User: The target is a putative transcriptional regulator from Bacillales. What is its binding site like?

Target sequence: MTFSNSKERDISVTQWALIRYLKDNGPATFSDVADYWQVEKPAITPIAQKLAAREMISILSGADKRQKIMCLSEKGEALHKTIMEATDPFLEELMEGISQEERDVAATVLEKLIMNLKRRG

Starting minibinder, 66 residues: SREELKALALKIATSPMETAEQFLFGFIAAVILADLAGEDGDKTKYRFYVAELDWALRKYREKVAQ

This is the structural model for those sequences.
Amino acid sequence: MTFSNSKERDISVTQWALIRYLKDNGPATFSDVADYWQVEKPAITPIAQKLAAREMISILSGADKRQKIMCLSEKGEALHKTIMEATDPFLEELMEGISQEERDVAATVLEKLIMNLKRRG
Amino acid sequence: SREELKALALKIATSPMETAEQFLFGFIAAVILADLAGEDGDKTKYRFYVAELDWALRKYREKVAQ
Repeated sequence: MTFSNSKERDISVTQWALIRYLKDNGPATFSDVADYWQVEKPAITPIAQKLAAREMISILSGADKRQKIMCLSEKGEALHKTIMEATDPFLEELMEGISQEERDVAATVLEKLIMNLKRRG
Repeated sequence: SREELKALALKIATSPMETAEQFLFGFIAAVILADLAGEDGDKTKYRFYVAELDWALRKYREKVAQ
């Protein structure tokens, strides 16, 4: 599935989210990520396997041999840096012509909507 | 169209984000993707995108508090 208009990265949203998680949190187990994403551990496996096959992460056995730990590789760190340093002004251009006052109102409305959703759940 | 909306949300979701406003767009993109996954009945992607919107909102709040 092609999800990005930029082919230079060639990475899916789920793959990017896993790399980002590992960059922000350091080495993590499948359970850590599954709990964070509120999914079953088997849903993590294909994402991790695709990244491991591309050498973006390493999957190591923990102290408990059943426990598997995902770590960013040097290649994964480099990819994260490349994406974060990309000079694609897309979001800045998307925001052109929207005043700060308009942005503040939008943020307020969204936060209220989120609070209403949490009240129901 | 649905496909155009999905393509836009995916592009936003894979963009680097650093400012509060950029995280706000990331939150909106994740909401759209979660909604589309829900329509498709894809519970795993739905839950994934809900986690993404929570992440973006937390980052937004951190940036506003700075």

Advisor: The site is mostly helical, with some loop residues, and mixes hydrophobic side chains with charged and polar ones. All structures and binding effects here are computed, and only experiments could confirm them.

User: What happens in the first trial, p.Ile12Ser in binder helix 1?

Advisor: It is predicted to diminish binding. Serine is smaller and more polar than isoleucine, so lost hydrophobic surface may be the cause, but neither this variant nor the start can be placed reliably on the target.

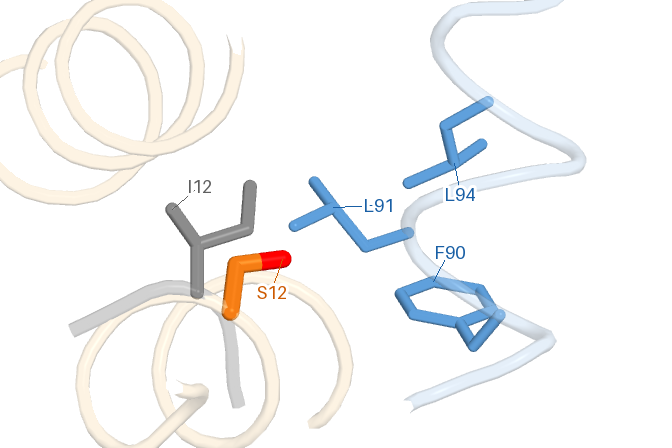
The binder's p.Ile12Ser, old side chain gray and new one orange, with target Phe90, Leu91 and Leu94 in blue. The close-ups each come from a single predicted structure, whose polar contacts are dashed; the text counts only contacts that most of the models share.

User: What about p.Tyr60Ile in helix 3?

Advisor: This too is predicted to diminish binding relative to the start. It removes an aromatic ring and a hydroxyl, but the binding arrangement is too uncertain to identify a lost contact.

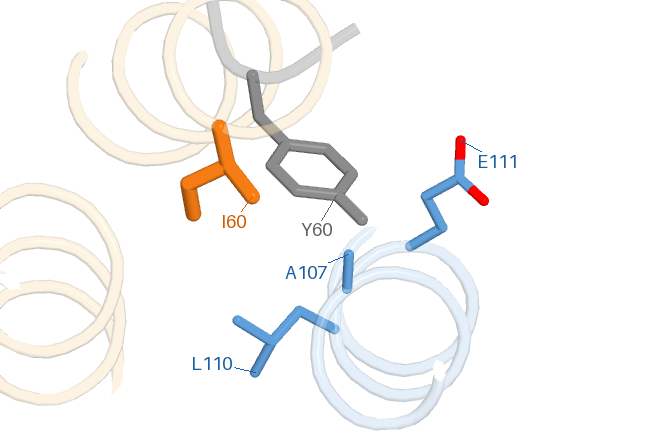
Mutation p.Tyr60Ile with target Ala107, Leu110 and Glu111.

User: And p.Glu52Ala, on the same helix?

Advisor: Predicted binding diminishes. Alanine cannot make glutamate's salt bridges or side-chain hydrogen bonds, though without a dependable structure that explanation is tentative.

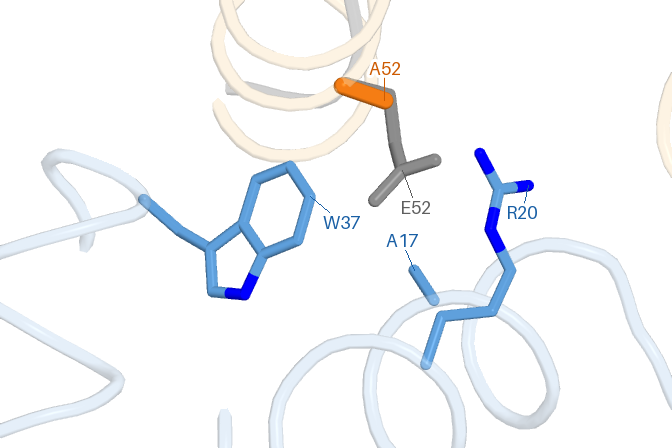
Mutation p.Glu52Ala with target Ala17, Arg20 and Trp37.

User: How does p.Phe27Trp in helix 2 fare?

Advisor: It is predicted to diminish binding, so the start remains the current lead. The larger ring may be harder to accommodate, but there are no trustworthy contacts to check.

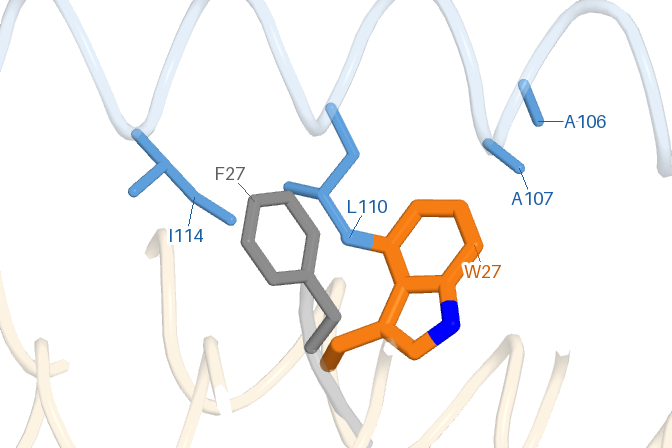
Mutation p.Phe27Trp with target Ala107, Leu110 and Ile114.

User: What does p.Phe25Leu/p.Phe27Thr/p.Asp35Ile, all in helix 2, do?

Advisor: The combination is predicted to boost binding greatly and becomes the current lead. The binder now settles into a well-defined position, with its Leu25 against target Leu94 and Met95, and its Thr27 against target Leu110. Binder Ile35 has no persistent target contact at this stage. Smaller side chains may fit this hydrophobic surface better than the rings, and removing a charge may help, but no single mutation can be credited.

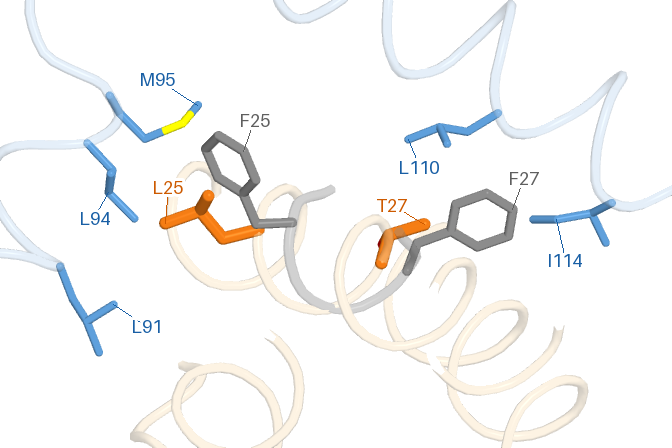
Mutations p.Phe25Leu/p.Phe27Thr with target Leu94, Met95 and Leu110.

User: How about p.Pro16Asp/p.Glu52Asp/p.Arg61Tyr?

Advisor: These are predicted to diminish binding sharply, and the binder's placement becomes uncertain again. In the current lead, loop residue Pro16 rests on target Ile83 and Met84. On binder helix 3, Glu52 forms a salt bridge with target Arg20, while Arg61 touches target Ala107, hydrogen-bonds to Thr108 and pairs with Glu111. A charge beside hydrophobic residues, a shorter acid and a lost positive charge could each contribute.

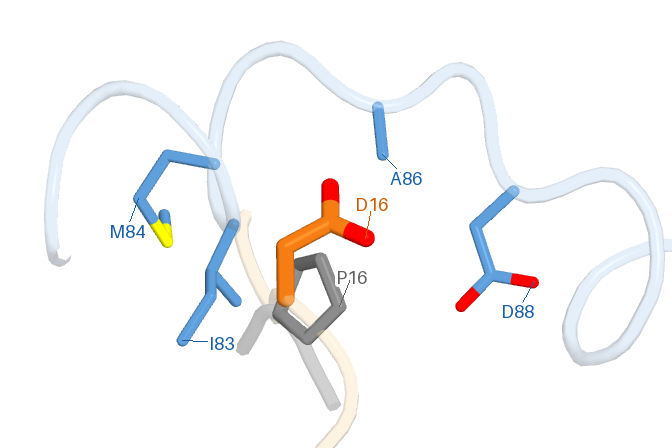
Mutation p.Pro16Asp with target Ile83, Met84 and Asp88.

User: What comes of p.Leu10Ser in helix 1?

Advisor: A large boost in binding is predicted, making this the current lead. Both leucine and serine only graze target Val13, so direct contact does not explain it. Elsewhere, binder Thr14 gains contact with target Trp16, and binder Thr44 with target Val39. Binder Lys11 is no longer near the like-charged target Arg9, although binder Ser15 and Pro16 lose contacts with target Trp16 and Ile83, respectively. The smaller residue may let the binder sit more favorably.

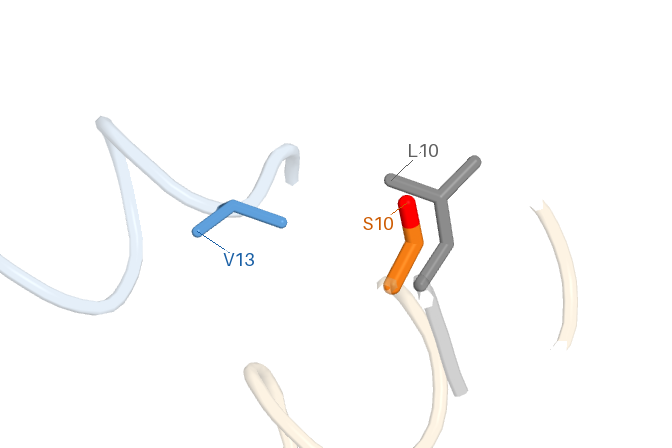
Mutation p.Leu10Ser with target Val13.

User: And p.Ala30Tyr in helix 2?

Advisor: It is predicted to boost binding and is carried forward. Alanine makes no lasting target contact, whereas tyrosine reaches target Arg20 with a hydrogen bond. Binder Glu52 also gains a hydrogen bond to target Trp37. The long side chain and its polar tip probably bridge a gap.

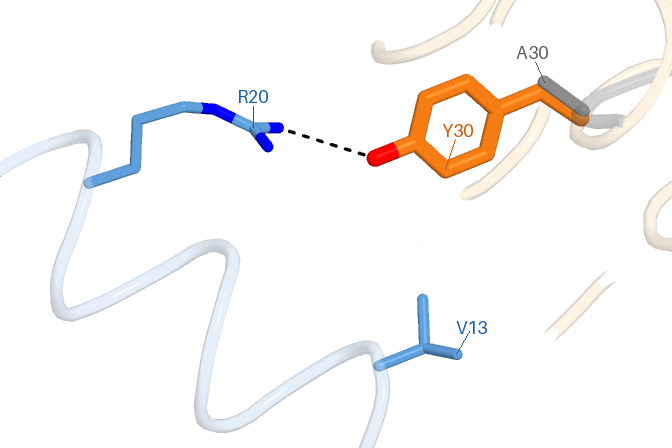
Mutation p.Ala30Tyr with target Val13 and Arg20.

User: What does p.Arg61Lys do?

Advisor: Predicted binding is about the same, so the current lead keeps arginine. Lysine gives up the contacts with target Ala107 and Thr108 but preserves the salt bridge to Glu111, suggesting that the positive charge matters most here.

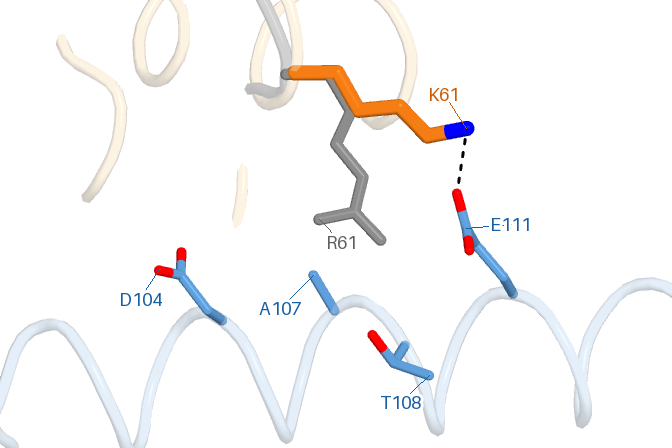
Mutation p.Arg61Lys with target Ala107, Thr108 and Glu111.

User: How does p.Phe48Ile in helix 3 turn out?

Advisor: This mutation is predicted to boost binding and joins the current lead. Phenylalanine touches target Val13, Thr14, Ala17 and Trp37, while isoleucine keeps only Thr14 and Trp37. However, binder Leu33, Arg47 and Tyr49 now meet target Val13, Val39 and Thr14, respectively, as binder Thr44 leaves Val39. Less bulk may let these neighbors approach.

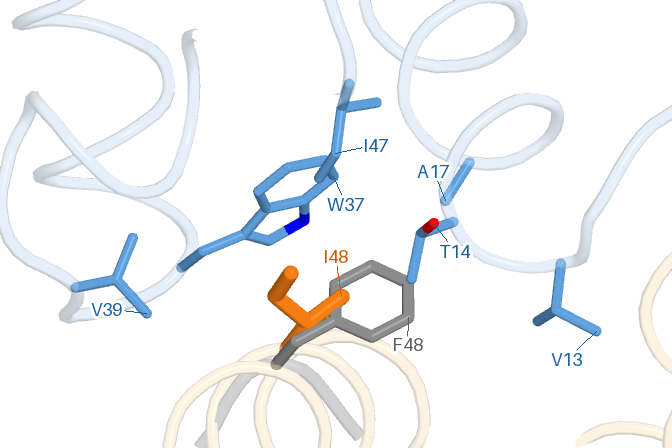
Mutation p.Phe48Ile with target Val13, Thr14, Ala17 and Trp37.

User: What about p.Asp54Val/p.Tyr60Leu/p.Arg61Leu, along helix 3?

Advisor: Together they are predicted to diminish binding and are not kept. Binder Val54 loses aspartate's salt bridge to target Lys118. Binder Leu60 still touches target Ala107 but loses tyrosine's hydrogen bonds to Gln100 and Asp104 and its contact with Arg103. Binder Leu61 rests on target Glu111 without the salt bridge or the hydrogen bond to Thr108. Packing shifts elsewhere too, but hydrophobic replacements seem poorly matched to these polar partners.

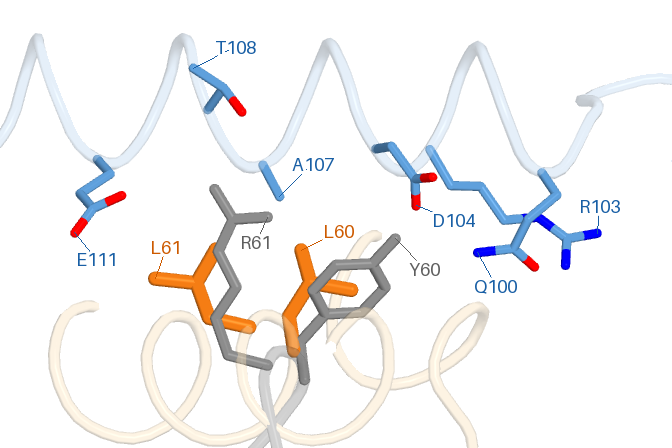
Mutations p.Tyr60Leu/p.Arg61Leu with target Gln100, Asp104, Thr108 and Glu111.

User: And p.Thr14Ser/p.Leu25Phe/p.Tyr30Arg?

Advisor: This set is predicted to diminish binding greatly. In binder helix 1, Ser14 only brushes target Val13 and Trp16, where threonine packs against them. Binder Phe25 touches target Met95 instead of Leu94. Binder Arg30 trades the hydrogen bond to target Arg20 for a nearby like charge. Repulsion and looser packing are plausible causes, which this trial cannot separate.

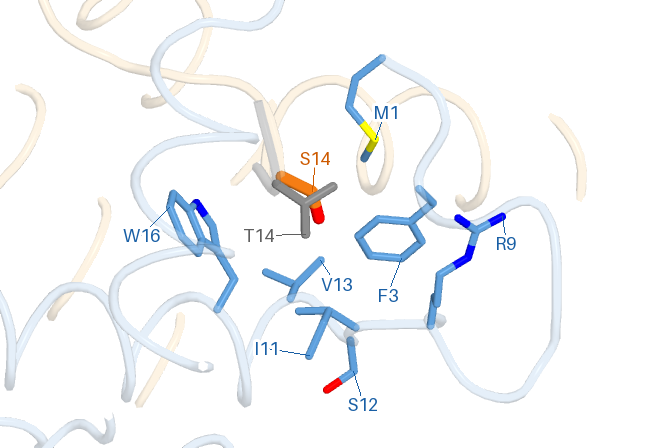
Mutation p.Thr14Ser with target Ile11, Val13 and Trp16.

User: What is the effect of p.Lys11Tyr in helix 1?

Advisor: Binding is predicted to be essentially unchanged, and lysine stays. Lysine lies against target Phe3 and forms a salt bridge with Asp88. Tyrosine keeps Phe3, hydrogen-bonds to Asp88 and reaches target Leu91, which binder Ile12 stops touching. The gains and losses appear to cancel.

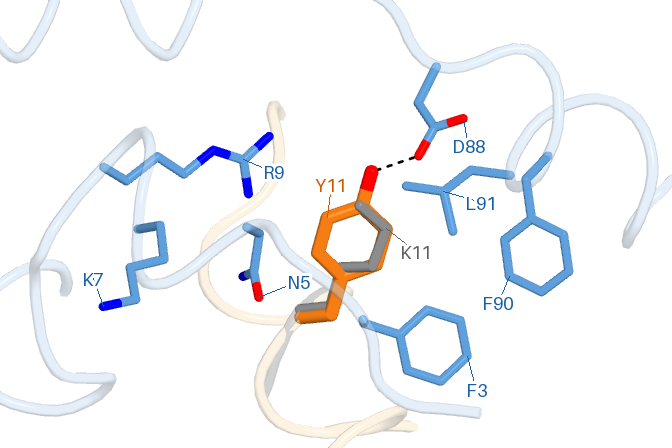
Mutation p.Lys11Tyr with target Phe3, Asp88 and Leu91.

User: How about p.Tyr49Arg in helix 3?

Advisor: Predicted binding holds about level, so tyrosine remains. Both side chains lie against target Val13, and arginine replaces packing on target Thr14 with a hydrogen bond, apparently an even exchange.

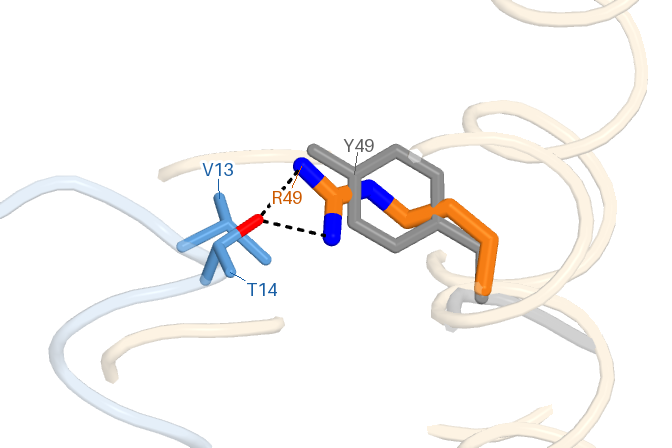
Mutation p.Tyr49Arg with target Val13 and Thr14.

User: What does p.Arg47Ile/p.Glu52Tyr/p.Arg61Lys, on the same helix, do?

Advisor: It is predicted to diminish binding. Binder Ile47 touches target Gln38 and Val39 but loses arginine's hydrogen bond to the Gln38 backbone. Binder Tyr52 packs against target Ala17, Tyr36 and Trp37 and still hydrogen-bonds to Trp37, yet forfeits the salt bridge to Arg20. Binder Lys61 still pairs with target Glu111. Since that mutation alone is neutral in an earlier lead, the other two are likelier causes.

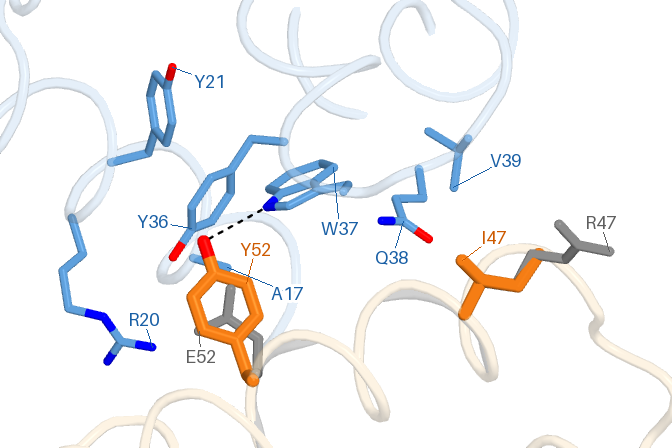
Mutations p.Arg47Ile/p.Glu52Tyr with target Arg20, Trp37, Gln38 and Val39.

User: And p.Val64Ala, near the binder's C-terminus?

Advisor: No appreciable change in binding is predicted, and valine is retained. Either residue only skims target Gln100 and Asp104, so this position probably contributes little.

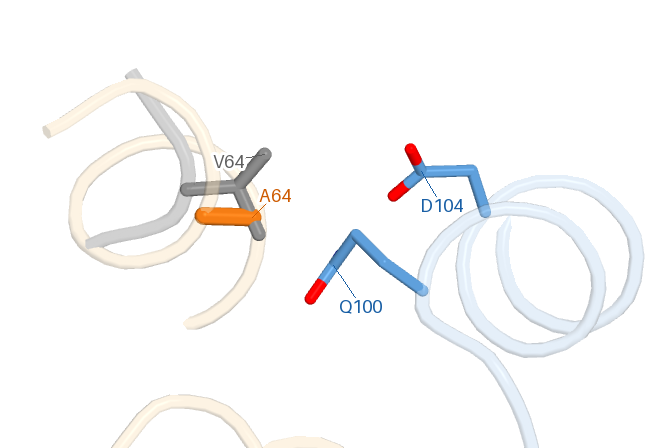
Mutation p.Val64Ala with target Gln100 and Asp104.

User: Which design ranks highest overall?

Advisor: The one carrying p.Leu10Ser/p.Phe25Leu/p.Phe27Thr/p.Ala30Tyr/p.Asp35Ile/p.Phe48Ile. These mutations together are predicted to boost binding greatly over the start, with a confidently modelled interface.

Its sequence: SREELKALASKIATSPMETAEQFLLGTIAYVILAILAGEDGDKTKYRIYVAELDWALRKYREKVAQ

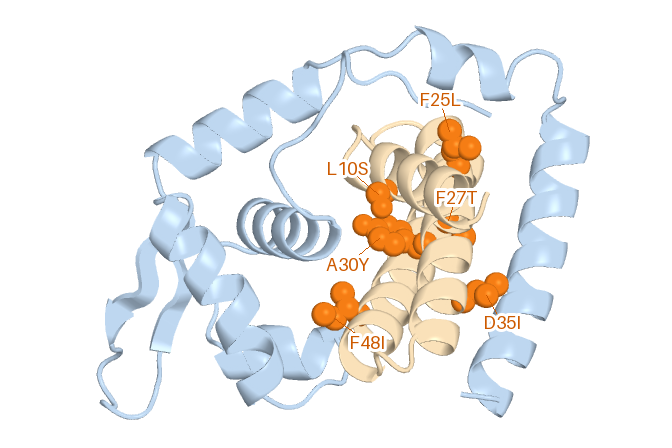
The whole final complex, target pale blue and binder pale orange, with side chains that differ from the start as orange spheres.

User: What does this target want from a binder?

Advisor: The predictions favor aliphatic side chains along its hydrophobic surface: binder Ile12, Leu25, Ile28, Val31 and Ile35 meet target Leu91, Leu94, Leu110, Ile114 and Leu117, respectively. Binder Thr14 covers target Val13 and Trp16, and binder Ile48 fits against target Thr14 and Trp37.

They also favor matched polar partners. Target Arg20 takes a hydrogen bond from binder Tyr30 and a salt bridge from binder Glu52. Binder Glu21 and Asp54 pair with target Arg103 and Lys118, and a positive residue at binder position 61 pairs with target Glu111. Binder Arg47 and Tyr60 add hydrogen bonds, while positions 11, 49 and 64 tolerate the replacements tried.

On the binder, the predictions favor serine over leucine at 10 and isoleucine over phenylalanine at 48. They argue against serine at 12, tryptophan at 27, alanine at 52 and isoleucine at 60. With less certainty, since the evidence comes from combined mutations, they also disfavor a positive charge facing target Arg20 and hydrophobic replacements for the salt bridges of binder helix 3.